Client: The target is a DNA-binding transcriptional regulator of the MarR family from Lactonifactor, and the binder is a 63-residue, three-helix protein. What makes this site chemically awkward?

Consultant: It mixes two surfaces. Aromatic rings, prolines and other greasy side chains lie beside a histidine, an arginine, a serine and exposed backbone, so a binder has to cover the greasy part without leaving the polar groups unsatisfied. Everything said here, structures and verdicts alike, comes from computer models of the complex and not from the bench; whether any of these designs really binds is unknown.

Client: Here are the two starting sequences, each numbered along its chain.
Target: MEEQDTLDNNLQRMLLRISHLYFTKIYQQMDGIGIHPGQIPIIKLLGYKGELSQKEISQSLHIKPPTVAVSIKRLEKSGLIERKPDARDQRVTRVSLTEKGYHIYRTAMKQIQNNEKILFQGFTESEKCLFARFFKQIEENLERLPVDDTIKTDFMCGKE
Starting binder: SYSKKEIKELMQGYIFQVALKNPGAEALDDDEVRKVFRQFAALYGIDPDDEELFRMFKRLMQQ

Structure prediction before any mutation:
Amino acid sequence: MEEQDTLDNNLQRMLLRISHLYFTKIYQQMDGIGIHPGQIPIIKLLGYKGELSQKEISQSLHIKPPTVAVSIKRLEKSGLIERKPDARDQRVTRVSLTEKGYHIYRTAMKQIQNNEKILFQGFTESEKCLFARFFKQIEENLERLPVDDTIKTDFMCGKE
Amino acid sequence: SYSKKEIKELMQGYIFQVALKNPGAEALDDDEVRKVFRQFAALYGIDPDDEELFRMFKRLMQQ
């Protein structure tokens, strides 16, 4: 009884430790490249799509319009994006990556690809398939964990 | 208890997780950042009213 609980507890602690280390390392890598984690989705979207309005960014990433405006302003101050009025409606702001922004986007993408290679070094393809099976089972088990539905937290809203 | 270095690394990992679920998280205002900090502090048993740690968290979040 206690021996089985110890093994399952150790596996759970290993999962949490791996997750924490992964996120910490990615944060540090992105900071070293010159972007913040919160900026990555916008930079990635613009790198893939090219030029978008602020409305299109808000809709694509499900970010509130005031938050998009602040994030875009910070990216512009850092020299990663440029803004210009839409040719047909000057109330609409068009956003695209600068040369510096595109360089950082490509650097970040290369880093992510390199991380994937390093993370799974030492595993065969069969072992990776087993990982996928095991992770899917753990995910399904996590979804079945009981949660008190009367407790609700929404840190992005800022209101009680 | 945690060392200052350990707390910083906990913050970095937590902030990345927040950013995964909330694109544009670096653009949160100070009130929202404080709310996120209090959630972080509760999770790790850290004083949610510690202003020095809040300033560190805010710097990492908004940097």
């Amino acid at each position: 009884m206690e021996e089985q609980d110890t093994l399952d507890n150790n596996l759970q602690r290993m999962l949490l430790r791996i997750s924490h280390l992964y996120f910490t390392k990615i944060y540090q890598q992105m900071d070293g490249i010159g972007i913040h984690p919160g900026q990555i989705p916008i930079i990635k979207l613009l790198g893939y799509k090219g030029e978008l309005s602020q409305k299109e960014i808000s809709q694509s990433l499900h970010i509130k319009p005031p938050t998009v405006a602040v994030s875009i302003k910070r990216l512009e101050k850092s020299g990663l994006i440029e803004r210009k009025p839409d040719a047909r409606d000057q109330r609409v702001t068009r956003v695209s990556l600068t040369e510096k922004g595109y360089h950082i986007y490509r650097t970040a993408m290369k880093q992510i690809q390199n991380n994937e290679k390093i993370l799974f070094q030492g595993f065969t393809e069969s072992e990776k398939c087993l990982f996928a099976r095991f992770f899917k089972q753990i995910e399904e088990n996590l979804e079945r964990l009981p949660v008190d539905d009367t407790i609700k937290t929404d840190f992005m809203c800022g209101k009680e | 208890s945690y060392s200052k270095k350990e707390i910083k690394e906990l913050m970095q990992g937590y902030i990345f997780q927040v950013a995964l679920k909330n694109p544009g998280a670096e653009a949160l205002d100070d009130d929202e950042v404080r709310k996120v900090f209090r959630q972080f502090a509760a999770l790790y048993g850290i004083d949610p009213d510690d202003e020095e740690l809040f300033r560190m968290f805010k710097r990492l979040m908004q940097q």

Consultant: In the starting model, the binder's helix 1 lies along target residues Phe23 and Tyr27. Its following loop reaches target residues Pro41, Gly38 and Ser71, and its C-terminal end sits near target His36.

Client: Take E26D, in the loop after helix 1, with K35Q, on helix 2. Is the variant predicted to be a stronger binder?

Consultant: No, it is predicted to bind about as well, so the starting design stays the best so far. Binder Glu26 touches target His36, Gly38 and Gln39, hydrogen-bonds to Ser71, and uses its own backbone to hydrogen-bond to Arg74. Asp26 gives up Gly38 but gains a hydrogen bond to Gln39 and keeps the other two. Lys35 only grazes target Asp154 and Lys159, and Gln35 reaches nothing steadily. Asp is shorter but carries the same charge, which probably explains the tolerance.

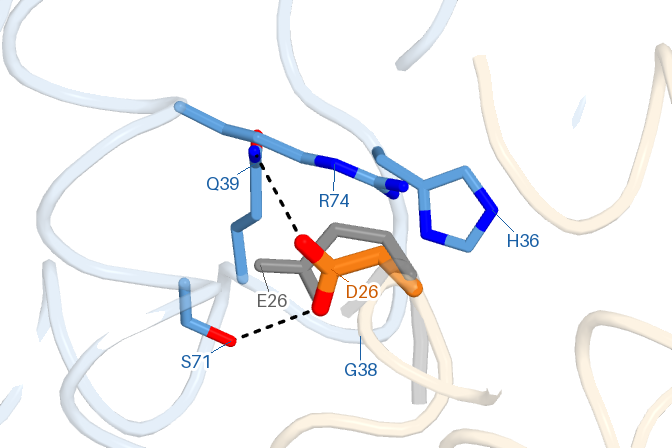
E26D in the binder, old side chain gray and new one orange, with target residues His36, Gly38, Gln39, Ser71 and Arg74 in blue. These views use one predicted model apiece and draw its polar contacts as dashes; the discussion ignores those that don't recur across predictions.

Client: Next, P23Q in the same loop, with Q63N at the binder's last residue. Could these substitutions cost the binder some of its predicted grip on the target?

Consultant: Yes, the grip is predicted to loosen, and the starting design is kept. Binder Pro23 rests against target Pro41, Leu61 and Ile63, while Gln63 touches target His36. In the variant, neither new side chain can be placed with confidence. A polar Gln is probably a poor match for that greasy pocket, but the two changes came together, so the loss can't be assigned to either.

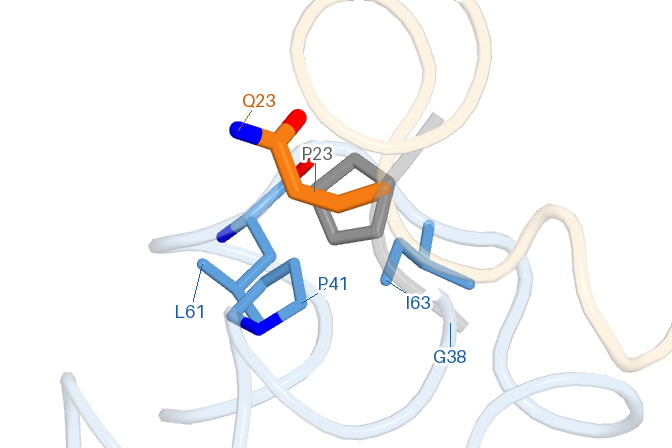
P23Q in the binder, with target residues Gly38, Pro41, Leu61 and Ile63.

Client: Consider L10S on helix 1 together with V36Y on helix 2. Favourable or unfavourable for binding?

Consultant: Neither; the pair looks neutral in the predictions, and the best design so far is unchanged. Binder Leu10 touches target His20 and Val36 touches target Phe155; Ser10 and Tyr36 hold no steady contact. Binder Asn22 and Gln39 also lose their contacts with target Met156 and Phe155. The likely reading is that these outlying contacts contribute little, at least when lost together.

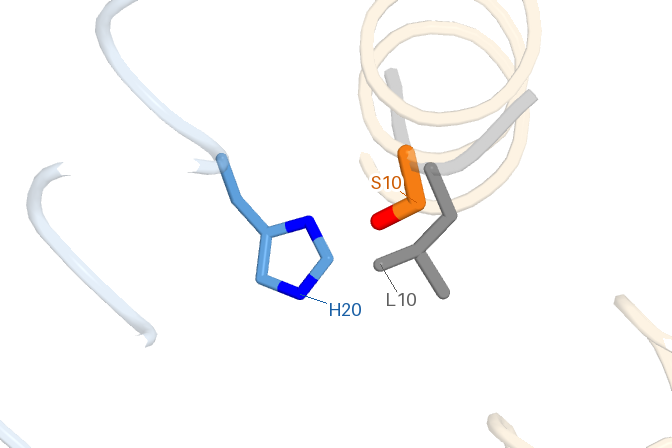
L10S in the binder, with target residue His20.

Client: Now E26D by itself, again on the starting design. Is this variant predicted to be a stronger binder?

Consultant: No, it is expected to bind about as well, and the best design so far stands. Asp26 keeps target His36 and Gly38, the hydrogen bond to Ser71 and the backbone hydrogen bond to Arg74; only the contact with Gln39 goes. As before, the retained negative charge is a plausible reason that the shorter side chain is accepted.

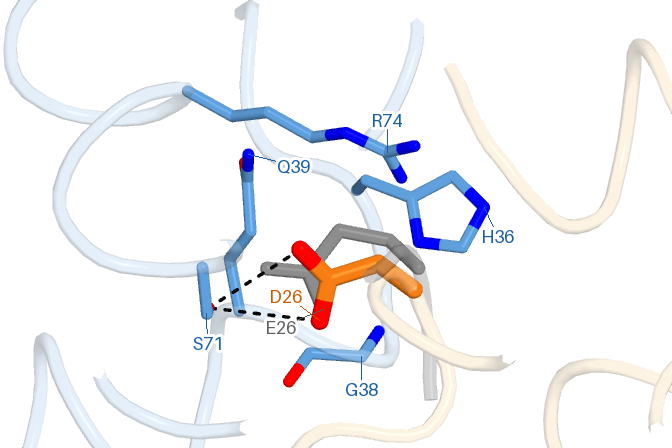
E26D in the binder, made alone, with target residues His36, Gly38, Gln39, Ser71 and Arg74.

Client: Then Q17K on helix 1, with Q63P at the C-terminus. Could they cost the binder some of its predicted grip?

Consultant: No, the grip is predicted to tighten, so both substitutions are carried forward. Binder residue 17 touches target Phe23 before and after. Pro63 keeps Gln63's contact with target His36 and adds Gln39. Elsewhere, the backbone of binder Gly13 gains a hydrogen bond to target Thr24, while the backbone hydrogen bonds from binder Gly24 to Gly38 and from Gln62 to Arg74 disappear, as does Gln39's contact with target Phe155. That ledger is mixed and doesn't fully explain the gain, nor does it show which substitution matters.

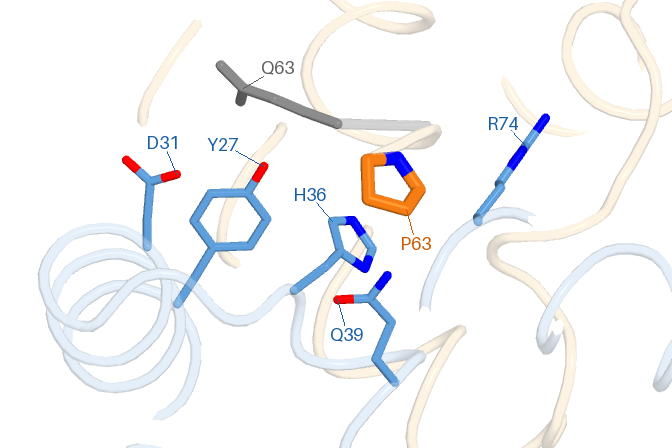
Q63P in the binder, with target residues Tyr27, Asp31, His36, Gln39 and Arg74.

Client: On that new background, A19T, on the face of helix 1 near target Pro37. Favourable or unfavourable?

Consultant: Favourable, by prediction, and Thr19 joins the best design so far. Ala19 touches target Pro37; Thr19 sits against the neighbouring Gly38 instead. Thr is larger and carries a hydroxyl group, so it probably suits this partly polar stretch better than a bare methyl. As the only change, it earns the credit.

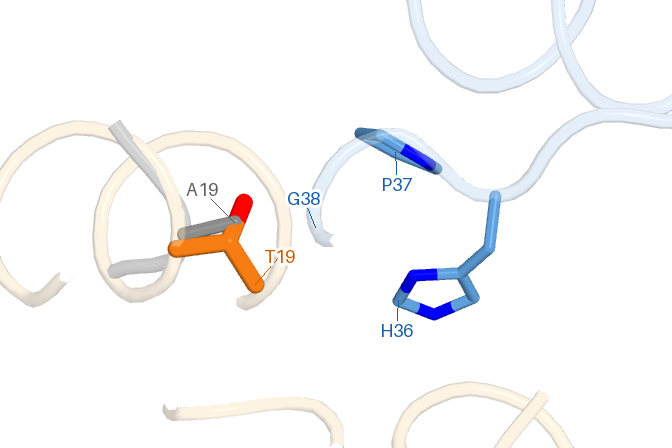
A19T in the binder, with target residues His36, Pro37 and Gly38.

Client: What about L43E, on helix 2? Is the variant predicted to be a stronger binder?

Consultant: No, it is predicted to bind about as well, and it isn't carried forward. Neither Leu43 nor Glu43 has a steady contact with the target. With nothing at the interface to gain or lose, even a swap from greasy to charged makes little difference in the model.

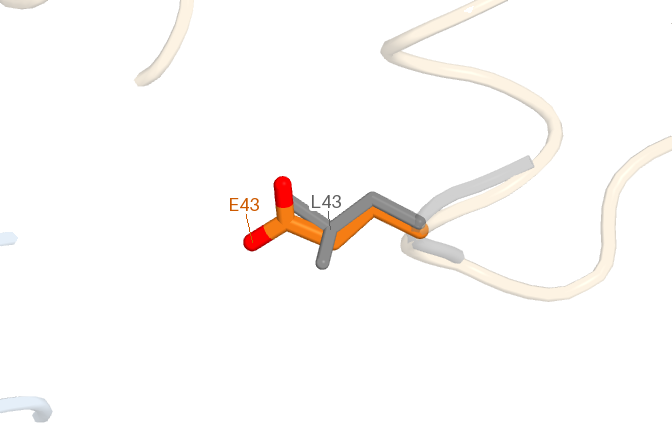
L43E in the binder, with no target residue close enough to be drawn.

Client: Try N22K, in the loop after helix 1, with P63E at the C-terminus. Could they cost the binder some predicted grip?

Consultant: Yes, and heavily: the grip is predicted to loosen by a wide margin, so the best design so far keeps Asn22 and Pro63. Asn22 touches target Met156, and Pro63 touches target His36 and Gln39. Neither replacement settles into a confident position. Both add charge where there was none, which may be part of the trouble, but the pair can't be separated.

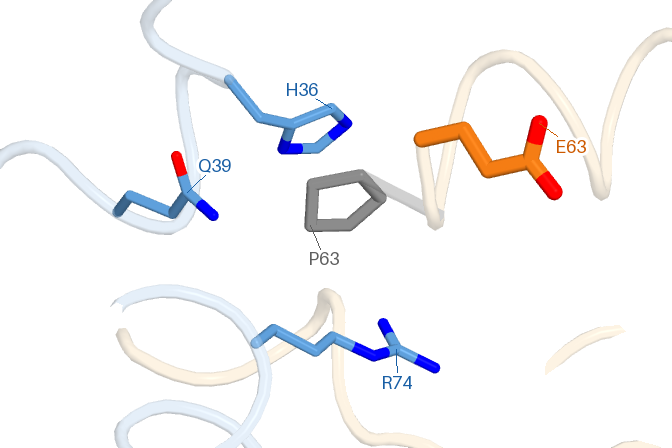
P63E in the binder, with target residues His36, Gln39 and Arg74.

Client: Q39K, on helix 2, facing the target's C-terminal stretch. Favourable or unfavourable?

Consultant: Neither; it looks neutral in the predictions, and Gln39 stays. The binder's Gln39 side chain hydrogen-bonds to the backbone of target Asp154. Lys39 drops that bond and lies against target Phe155 instead. One modest contact seems to replace another.

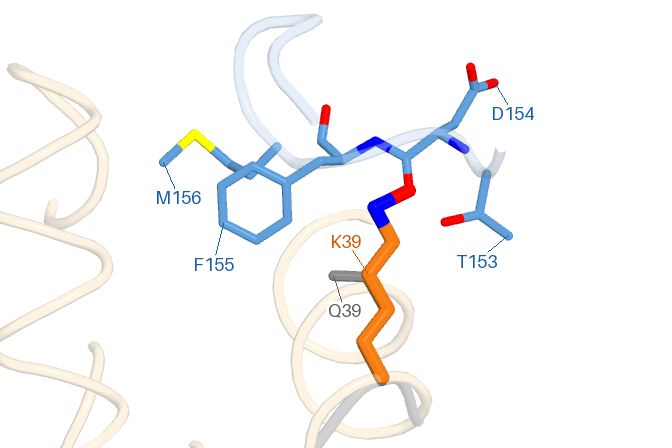
Q39K in the binder, with target residues Thr153, Asp154, Phe155 and Met156.

Client: F16A puts a very small side chain in the middle of helix 1. Is this variant predicted to be a stronger binder?

Consultant: Yes, stronger by prediction, and Ala16 is carried forward. Phe16 touches target Phe23, Ile26, Tyr27 and Pro37; Ala16 loses only Ile26. Meanwhile, binder Thr19 gains contact with target His36 and a side-chain hydrogen bond to the backbone of Gly38, and binder Leu20 reaches Pro37. The smaller residue probably makes room for its neighbours to sit closer, so a bulky aromatic isn't automatically best against an aromatic surface.

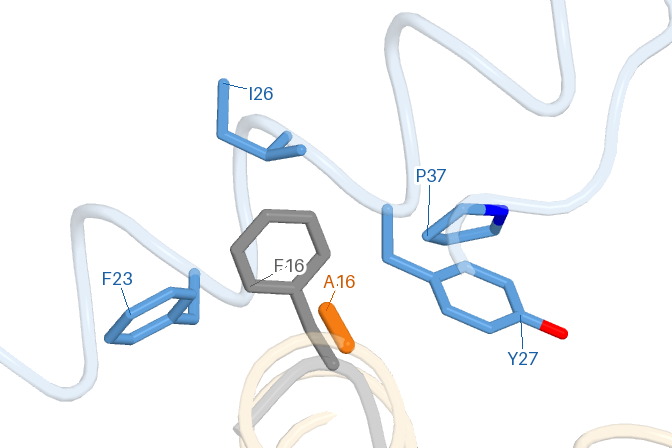
F16A in the binder, with target residues Phe23, Ile26, Tyr27 and Pro37.

Client: With Ala16 in place, E26D returns, paired with Q39A on helix 2. Could they cost the binder some predicted grip?

Consultant: No, the grip is predicted to stay as before, and the best design so far is unchanged. On this background, Glu26 touches target Gly38, hydrogen-bonds to Ser71 and makes its backbone hydrogen bond to Arg74. Asp26 loses the Ser71 bond and keeps the rest. Gln39 now only brushes target Asp154, and Ala39 has no steady contact, so there is little to lose there.

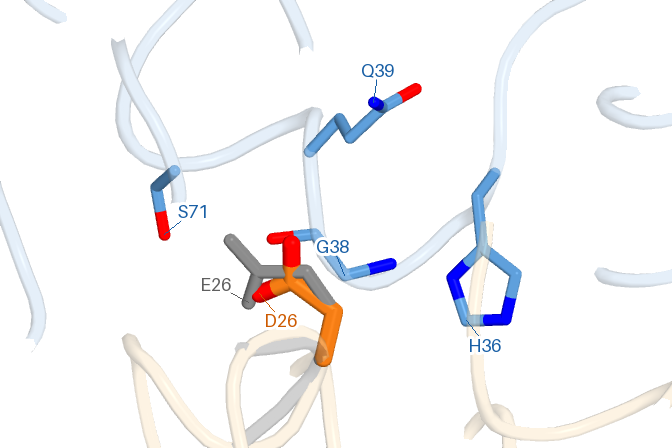
E26D in the binder, made alongside Q39A, with target residues His36, Gly38, Gln39 and Ser71.

Client: And E26D alone on this background. Favourable or unfavourable?

Consultant: Neither; it looks neutral by prediction, and Glu26 remains. The contact changes are the same: the hydrogen bond to target Ser71 goes, while the contact with Gly38 and the backbone hydrogen bond to Arg74 stay. The Ser71 bond therefore seems dispensable, provided an acid remains.

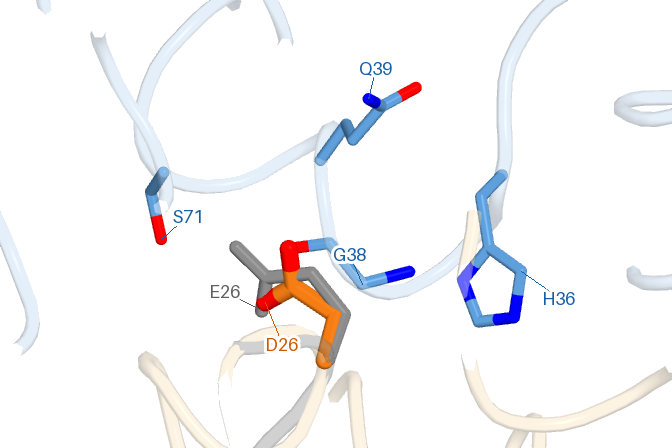
E26D in the binder, made alone with Ala16 present, with target residues His36, Gly38, Gln39 and Ser71.

Client: E9K and L20A both fall on helix 1. Is the variant predicted to be a stronger binder?

Consultant: No, it's predicted to be a weaker binder, and neither substitution is kept. Lys9 retains the backbone hydrogen bond to target Thr24 but loses the side-chain contact there. Leu20 lies against target Phe23, Pro37 and Ile40, whereas Ala20 scarcely reaches Phe23. Binder Thr19 also loses His36 and its bond to Gly38, and binder Pro23 loses Pro41. Ala is probably too small to fill Leu20's greasy site, though E9K may share the blame.

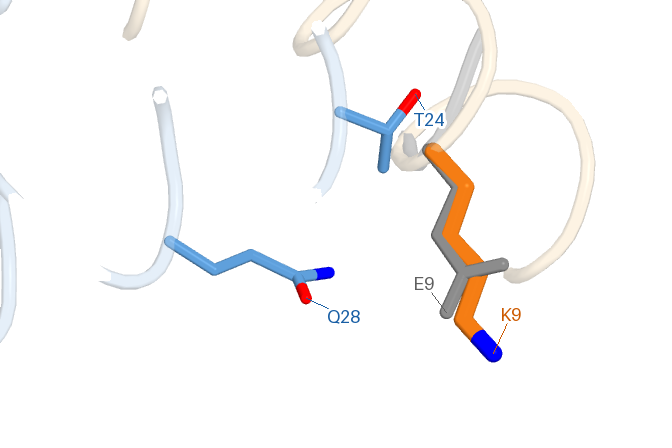
E9K in the binder, with target residues Thr24 and Gln28.

Client: L43E again, now with Ala16 present. Could it cost the binder some predicted grip?

Consultant: No, the grip is predicted to stay as before, and Leu43 is kept. Neither side chain has a steady contact with the target on this background either, which fits a position lying outside the interface.

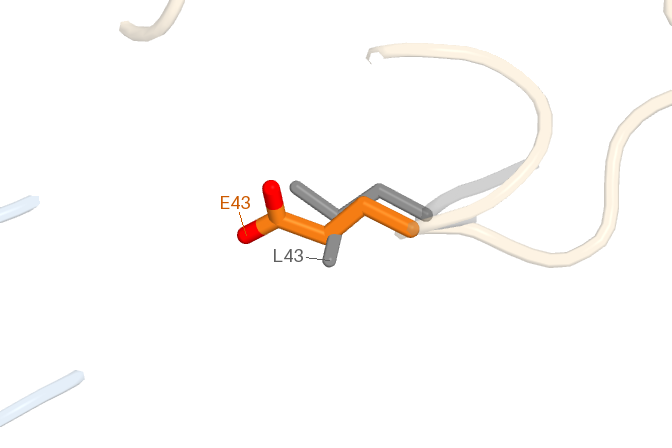
L43E in the binder, made with Ala16 present, with no target residue close enough to be drawn.

Client: Q12V, near target Tyr27 on helix 1: favourable or unfavourable?

Consultant: Unfavourable, by prediction, so Gln12 stays. Gln12 touches target Tyr27 and hydrogen-bonds to Gln28. Val12 keeps the tyrosine but, having no polar group in its side chain, can't replace the bond. The backbone hydrogen bond from binder Glu9 to Thr24 and binder Leu10's contact with His20 vanish too. Losing polarity at position 12 is the likeliest root of the drop.

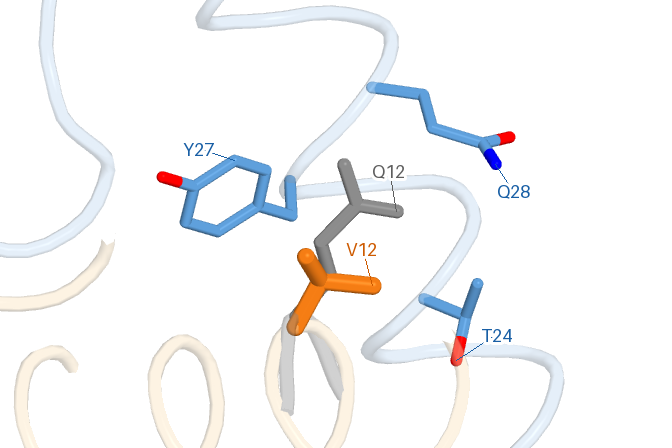
Q12V in the binder, with target residues Thr24, Tyr27 and Gln28.

Client: P23A and E26L change two loop positions at once. Is the variant predicted to be a stronger binder?

Consultant: No, a weaker one by prediction, and Pro23 and Glu26 are retained. Yet the contacts don't shrink overall. Ala23 keeps target Pro41 and Ile63 and adds Leu61. Leu26 loses the hydrogen bond to Ser71 but keeps Gly38 and the backbone bond to Arg74, and also touches Gln39, Ser71 and Leu75. Binder Ala27 gains Thr67. Since Asp26 was tolerated without the Ser71 bond, the missing negative charge near Arg74 is a possible cause, but P23A clouds the reading.

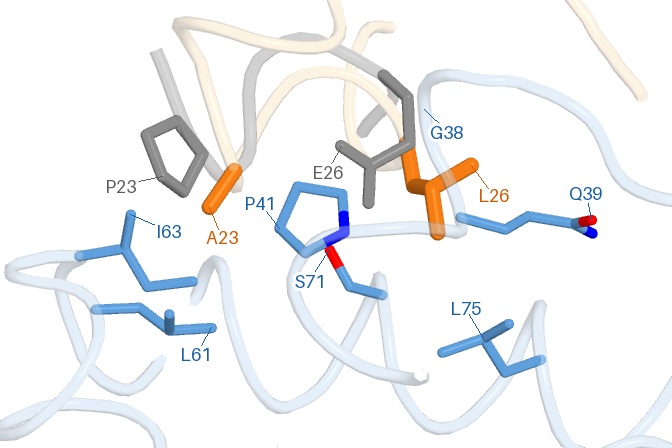
P23A and E26L in the binder, with target residues Gly38, Gln39, Pro41, Leu61, Ile63, Ser71 and Leu75.

Client: E26D with L43E, then. Could this pair cost the binder some predicted grip?

Consultant: No, the grip is predicted to stay as before, and the best design so far is unchanged. Asp26 again gives up the bond to target Ser71 while keeping Gly38 and the backbone bond to Arg74, and residue 43 has no steady contact either way. Two substitutions that look neutral singly look neutral together.

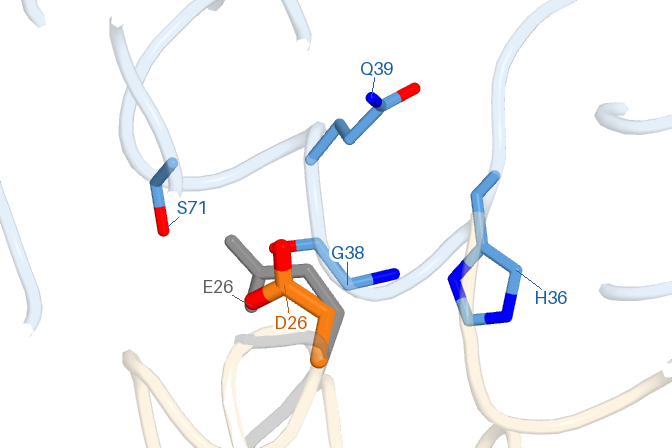
E26D in the binder, made alongside L43E, with target residues His36, Gly38, Gln39 and Ser71.

Client: P63L trades one nonpolar side chain for another at the C-terminus. Favourable or unfavourable?

Consultant: Unfavourable, and strongly so in the predictions; Pro63 stays. Leu63 still touches target His36 but loses Gln39. Being nonpolar is evidently not enough here, and Leu's larger, differently shaped side chain may fit badly. One lost contact seems a small cause for so large a drop, so the contacts explain it only in part.

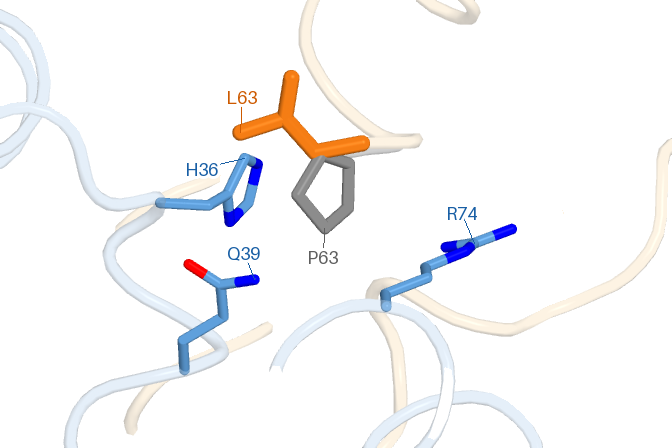
P63L in the binder, with target residues His36, Gln39 and Arg74.

Client: Which design comes out best overall?

Consultant: The one carrying F16A, Q17K, A19T and Q63P. It is predicted to bind far better than the starting design, and its modelled interface is a confident one.
Final binder: SYSKKEIKELMQGYIAKVTLKNPGAEALDDDEVRKVFRQFAALYGIDPDDEELFRMFKRLMQP

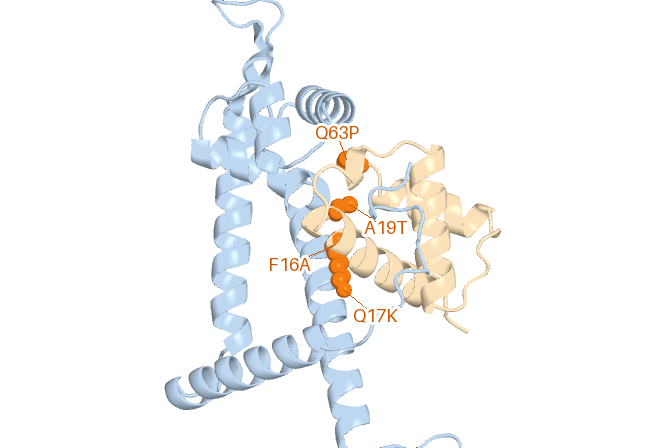
The whole final complex, target pale blue and binder pale orange, with the side chains that differ from the start shown as orange spheres.

Client: So what does this target want from a binder?

Consultant: The predictions favor a helix 1 that fits closely rather than one that is simply bulky. Position 16 wants a small side chain, Ala over Phe, beside target Phe23, Tyr27 and Pro37. Position 19 wants Thr over Ala, near His36 and Gly38. Position 12 wants a polar Gln that can bond to Gln28, not Val. Position 20 probably wants a full-sized greasy residue such as Leu against Phe23, Pro37 and Ile40, although Ala was tried there only alongside E9K.

In the loop, position 26 accepts either acid, and Leu is best avoided, with the caveat that it came with P23A. Pro23 suits the greasy patch around Pro41 and Ile63; both of its replacements came in weaker pairs, so its own share is unsettled. At the C-terminus, Pro63 is the safest choice beside His36 and Gln39. Leu alone is predicted to be far worse there, and Glu fared as badly, though paired with N22K. Lys17 belongs to the best design, but its benefit was never separated from that of Pro63.

Helix 2 is more forgiving: positions 39 and 43 tolerate change in the predictions, with little or no steady contact to protect. Effort is better spent on helix 1, the loop after it and the C-terminal end.